How does a binder grip a surface where exposed backbone and greasy side chains lie between acidic residues? That is the problem posed to a nanobody by this site on a CopG-family ribbon-helix-helix protein from Desulfolutivibrio.

Target sequence: MNAYPALFERNEKGGFVVSFPDLPGCFTEGDTEVEAMTMAVDAMDGYLGLLRSNGEDVPVPSPLSGVAVPPGGFLALVPVPGNDPEPIPVRISVSINQKLLTDIDRRAKREGMTRSGFLAAGARQLLRQLQE

Starting nanobody: QVQLVETGGGLVQAGGSLRLSCAASGNTFNINSMGWYRQAPGKQRELVAAIARRGYTQYADSVQGRFTISRDNAKNAVYLQMNSLTPEDTAVYFCNALRMDRSSEKFYEAYWGQGTQVTVSS

Modelled complex:
């Protein structure tokens, strides 16, 4: 299980600013500790995704003992959300408009994906967008 | 789409100062972080400084105390005041913006400027 240390610091309005020593420029905020943690998971996950899409190596997480904590702040380990660690493909049958399917197959081929891979990626993206 | 335009680079003597500016235009809603990265020839791009929407800052150890990042949210602009420059600061400096929008197809997006050359001579 991968997790990155995050520094939580109080802001002037009683909420929190979160930064990641290992992930330069990855910031987020929350009004409560729970909201700040939720936002930190999302920000970290998005940042790691950007690194991967750019072909960059993902930094090795620093140990908590190596991270300085300013007065009034605290450290927490922010877990990397799992990819499905046990992907169990299920065969399904769907009906899709023929023109749409043609467009899907052409684009999937350009991206080096299978039809099922393309559909799954699109579904994940839509699910992410519909949160909240 | 966010477009970033850097200005302020150039040639300066060691010990001197430069001020970099970067303005964001386009869909600038919810730019969560702005900052500066640099890349010297043959080296990896590294963070120089970053600033959150509400003013929290992060600096590379090598520039701490010499560089100051600031941000004007009304202008969607970020500035880097670079003092006490040394030849080790010579690099192309890139403006960066991170936009996080849970309602967007691209939940987390990074934008980069074209880069501006900073050269510090002995």

All structures and binding effects here are computed, and none has been tested experimentally. Numbering is sequential along each chain, not by an antibody scheme. Swapped residues always belong to the nanobody, and the residues they touch to the target.

## Variant 1

Problem: Q58 in CDR2 hydrogen-bonds to the target's G25 backbone and rests on F27, while A110 in CDR3 touches L50. What do Q58E and A110R do?

Solution: The pair is predicted to be neutral. E58 keeps both contacts, and R110 adds a salt bridge to E56 without evident gain. The starting design stays, since only improvements carry forward.

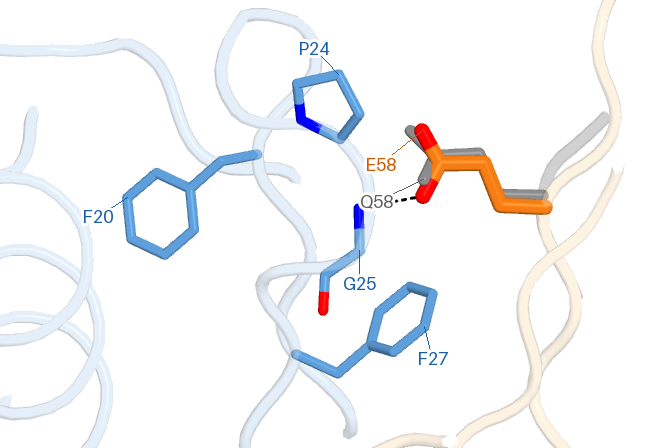
Q58E near target F20, G25 and F27, with the old side chain gray, the new orange and target residues blue. These views use one predicted model apiece and draw its polar contacts as dashes; the text follows the consensus of the predictions, so the two can differ.

## Variant 2

Problem: In CDR3, F107 has no steady contact, and Y108 lies against helix residues G46, Y47 and L50. How do F107V and Y108W fare?

Solution: They are predicted to be beneficial, giving the best design so far. The pose shifts: W108 only grazes L50, while nanobody S33 and L98 settle against G25. That repositioning may explain the gain.

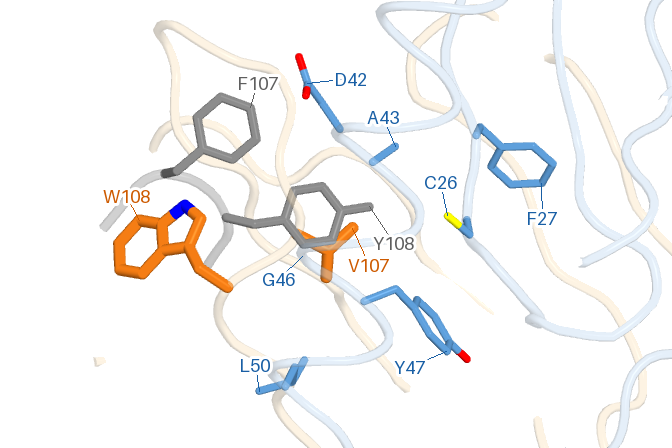
Y108W and F107V, with target G46, Y47 and L50.

## Variant 3

Problem: A52 in CDR2 rests on F27, and K106 in CDR3 brushes D42, D45 and G46. What follows from A52T and K106Y?

Solution: The predicted effect is strongly deleterious, and no reliable pose emerges. Branched threonine may crowd F27, though the tyrosine could also be responsible.

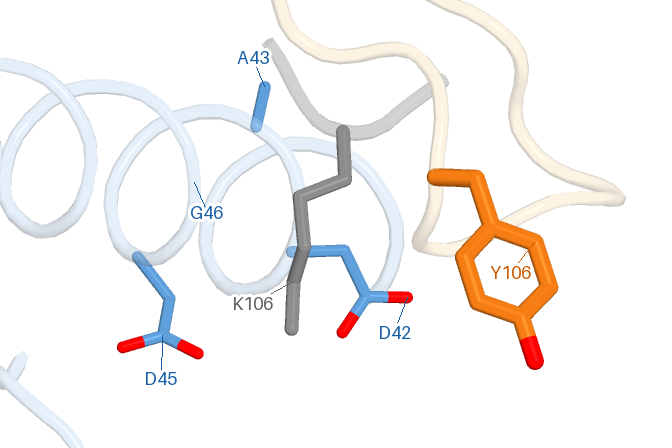
K106Y on the earlier pose, near target D42, D45 and G46.

## Variant 4

Problem: S33 in CDR1 hydrogen-bonds to the G25 backbone and nestles against G25 and F27. E105 in CDR3 has no steady partner. What about S33K with E105L?

Solution: This variant is predicted to be highly deleterious. Its placement is uncertain, perhaps because lysine cannot fit where serine meets the backbone.

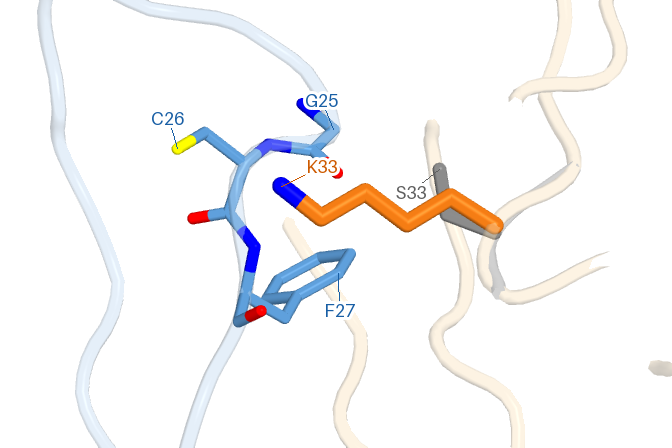
S33K on the earlier pose, beside target G25, C26 and F27.

## Variant 5

Problem: S33 sits against G25 and F27, and W108 grazes L50. How do S33L and W108M compare?

Solution: They are predicted to be strongly deleterious, leaving no dependable pose. Leucine adds bulk and lacks serine's hydroxyl, a plausible cause that cannot be separated from losing tryptophan.

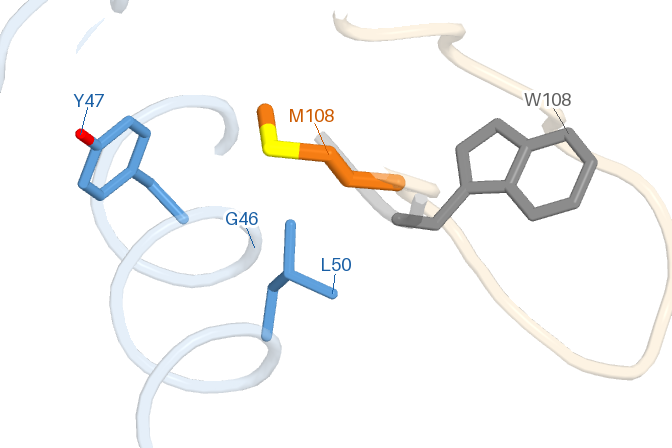
W108M on the earlier pose, beside target G46, Y47 and L50.

## Variant 6

Problem: Q58 now hydrogen-bonds to the backbones of F20 and G25 and touches F27. E109 in CDR3 brushes L50. What do Q58E and E109S bring?

Solution: A deleterious effect is predicted, with no clear pose. Q58E was tolerated in variant 1, so either its new surroundings suit glutamate less or the accompanying swap makes the difference.

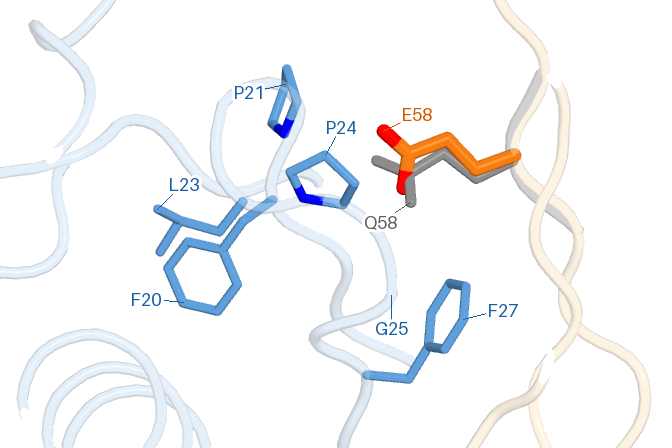
Q58E on the earlier pose, near target F20, G25 and F27.

## Variant 7

Problem: S33 bonds to the G25 backbone, whereas S104 in CDR3 has no lasting contact. What happens with S33K and S104Y?

Solution: The combination is predicted to be severely deleterious and cannot be placed reliably. Lysine has now fared badly alongside two different swaps, which casts suspicion on S33K.

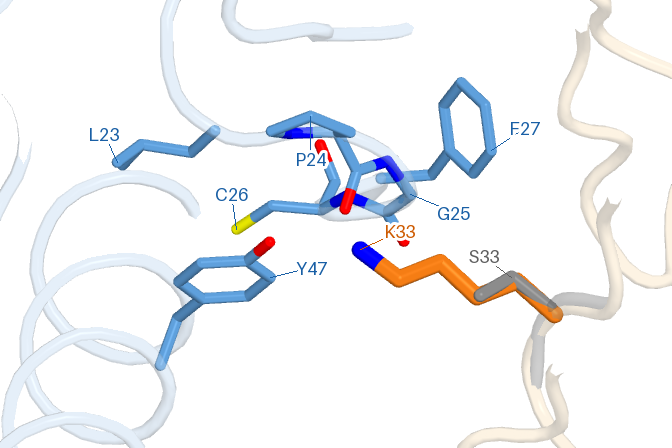
S33K on the earlier pose, near target P24, G25 and F27.

## Variant 8

Problem: Q58 links the F20 and G25 backbones, and K106 skims D42, D45 and G46. How do Q58G and K106R perform?

Solution: They are predicted to be strongly deleterious, with no trustworthy pose. Arginine preserves the charge, so removing glutamine's hydrogen-bonding side chain seems the likelier cause.

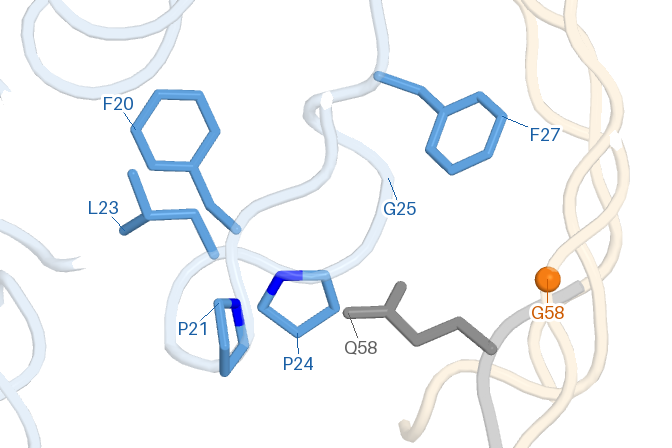
Q58G near target F20, G25 and F27.

## Variant 9

Problem: S33 contacts G25 and F27, while E109 just reaches L50. What comes of S33L with E109Y?

Solution: The prediction is again strongly deleterious, and the pose unresolved. Both leucine variants fit the idea that position 33 has little spare room.

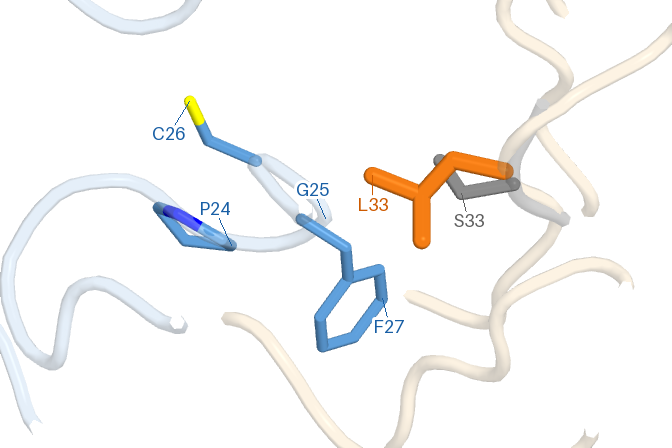
S33L on the earlier pose, beside target G25 and F27.

## Variant 10

Problem: A52 leans on F27, and M100 in CDR3 lightly touches helix residue A43. What do A52S and M100Y change?

Solution: Together they are predicted to be strongly beneficial, and both carry forward. S52 stays on F27. Y100 presses against A43 and hydrogen-bonds to its backbone. Nanobody W108 also bonds to that backbone, while L98 leaves target Y47. A firmer hold on the helix probably helps, though neither swap is tested alone.

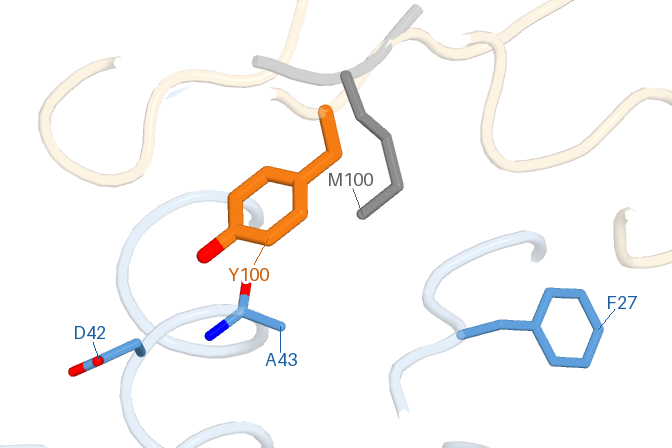
M100Y near target F27, D42 and A43.

## Variant 11

Problem: N30 in CDR1 has no steady contact, and Q58 bonds to the F20 and G25 backbones. How do N30R and Q58L fare?

Solution: These swaps are predicted to be highly deleterious, without a credible pose. Leucine approximates glutamine's size but cannot replace its hydrogen bonds, suggesting that the amide matters.

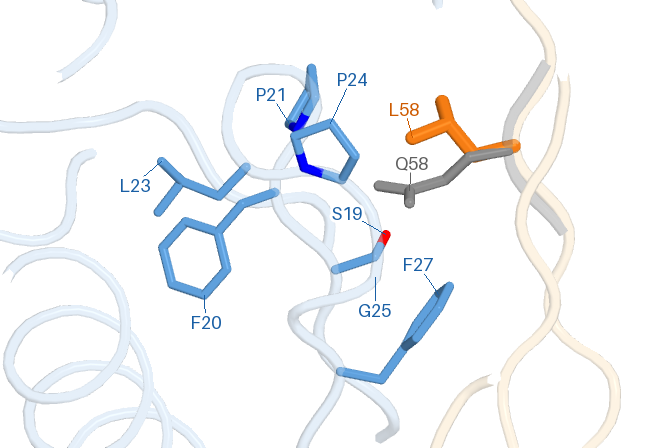
Q58L on the earlier pose, near target F20, G25 and F27.

## Variant 12

Problem: R54 in CDR2 forms a salt bridge with E29, and V107 has no regular partner. What results from R54D and V107I?

Solution: The variant is predicted to be beneficial and becomes the best design so far. Yet D54 puts negative charge near E29, I107 makes no steady contact, and nanobody W108 loses packing against A43. The contacts do not explain this gain.

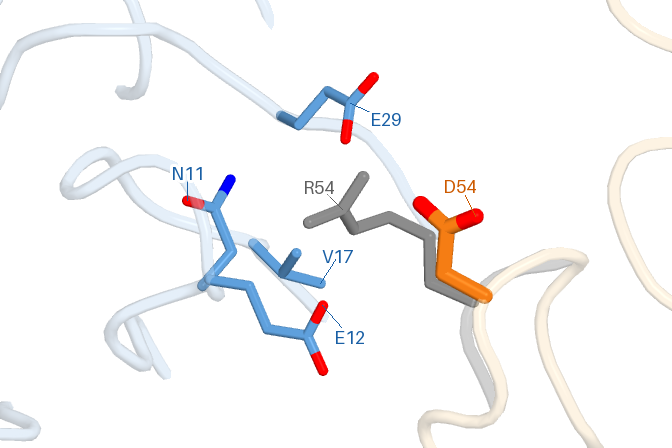
R54D near target N11, E12, V17 and E29.

## Variant 13

Problem: S33 fits against G25 and F27, which A50 in CDR2 only brushes. What about S33Y and A50I?

Solution: A strongly deleterious effect is predicted, and no convincing pose remains. Enlarging two residues that face the same patch probably overfills it.

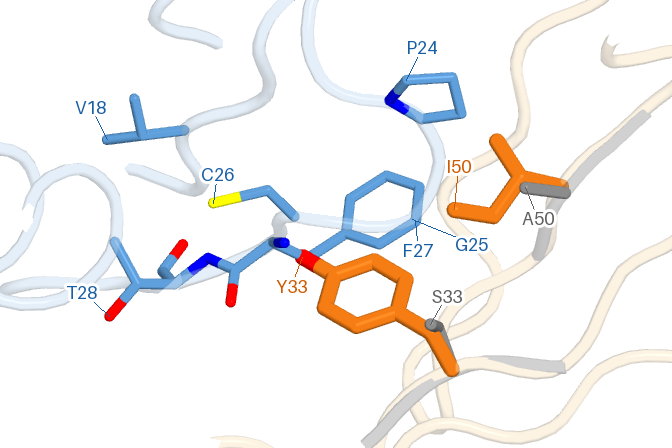
S33Y and A50I on the earlier pose, around target G25 and F27.

## Variant 14

Problem: A50 skims G25 and F27, and S52 rests on F27. How do A50M and S52V compare?

Solution: They are predicted to be severely deleterious. M50 reaches P24 and G25, and V52 still touches F27, but the pose shifts: nanobody S33 loses F27 while R102 meets M39. The added bulk may push the nanobody out of position.

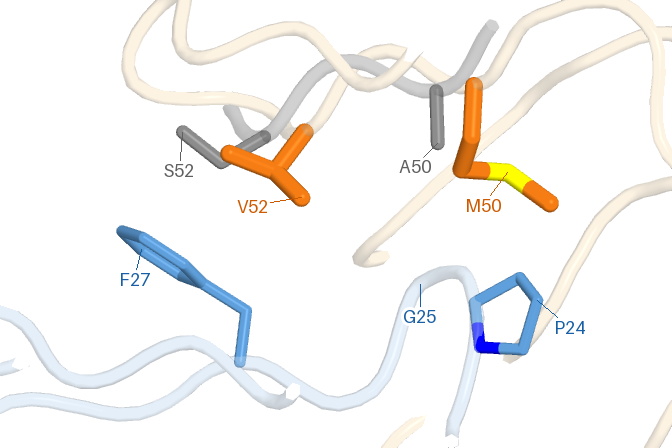
A50M and S52V beside target P24, G25 and F27.

## Variant 15

Problem: In CDR3, L98 touches G25, and R102 forms a salt bridge with E29. What do L98M and R102K do?

Solution: The result is predicted to be neutral, so neither swap is kept. M98 trades G25 for Y47 and K102 preserves the bridge, apparently an even exchange.

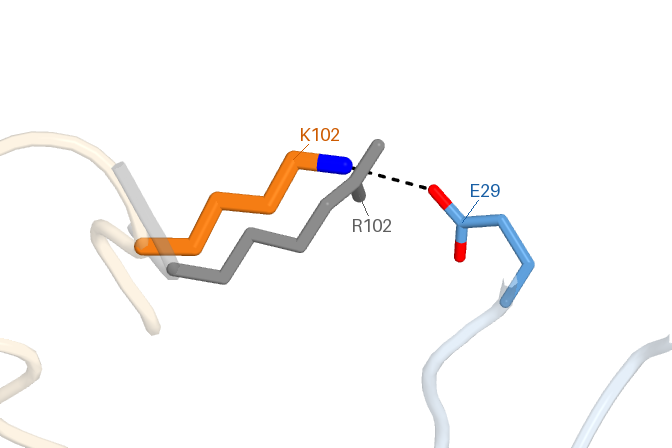
R102K beside target E29, with the old nanobody laid onto the new pose.

## Variant 16

Problem: S33 hydrogen-bonds to the G25 backbone, and Y100 rests on A43. What follows from S33A and Y100G?

Solution: The pair is predicted to be strongly deleterious. A33 keeps its packing but not the hydrogen bond, and G100 has no steady contact. Nanobody Y56 loses F27 and K106 loses a salt bridge to D42, although L98 and W108 gain helix packing. Either trimmed side chain could account for the decline.

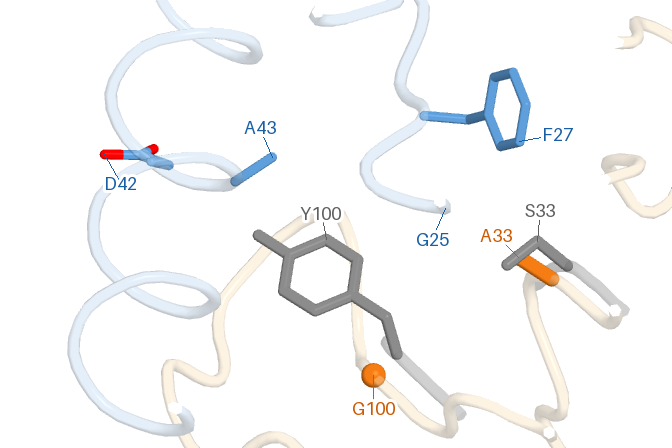
S33A and Y100G with target G25, F27, D42 and A43.

## Variant 17

Problem: Q58 bonds to the F20 and G25 backbones. W108 now lies against C26, G46, Y47 and L50 and bonds to the A43 backbone. How do Q58Y and W108Y fare?

Solution: They are predicted to be highly deleterious, with no reliable pose. Tyrosine may be too bulky at position 58, or unable to reproduce tryptophan's contacts at 108.

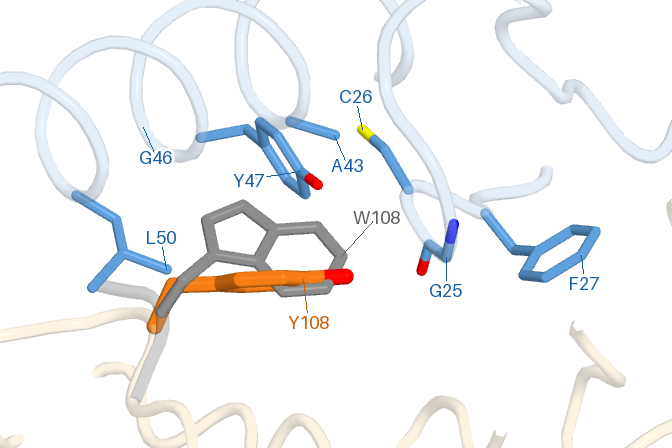
W108Y on the earlier pose, near target C26, A43, Y47 and L50.

## What the target wants

The best design overall is variant 12, carrying A52S, R54D, M100Y, F107I and Y108W. Its predicted binding is far better than that of the starting design.

Final sequence: QVQLVETGGGLVQAGGSLRLSCAASGNTFNINSMGWYRQAPGKQRELVAAISRDGYTQYADSVQGRFTISRDNAKNAVYLQMNSLTPEDTAVYFCNALRYDRSSEKIWEAYWGQGTQVTVSS

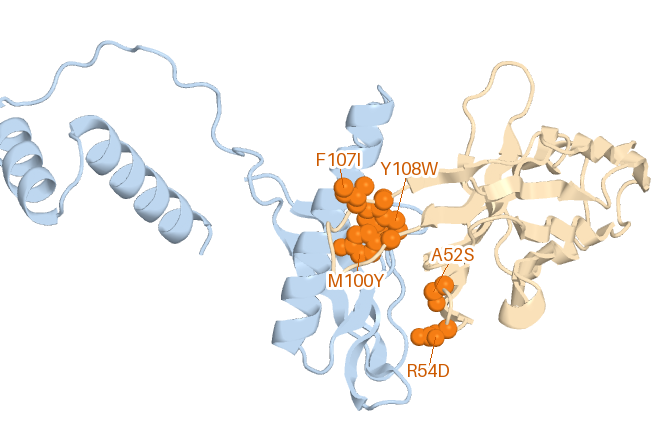
The final complex, with the target pale blue, the nanobody pale orange and changed side chains as orange spheres.

The predictions favor close-fitting polar side chains around target G25 and F27: serine at nanobody position 33 and glutamine at 58 to bond with the backbone, and small residues at 50 and 52. Against the target's helix they favor large aromatics, tyrosine at 100 and tryptophan at 108.

Nanobody R102 and K106 supply positive charges for target E29 and D42, although position 54 does not need one. Nanobody N32, Y37, L47 and Y56 also contact the target but were never varied.

The models argue against adding bulk at 33 or 50, branching at 52, replacing Q58 with glycine or a hydrophobic residue, and trimming 33 and 100 together. Because every swap came paired with another, these preferences for single positions remain inferences.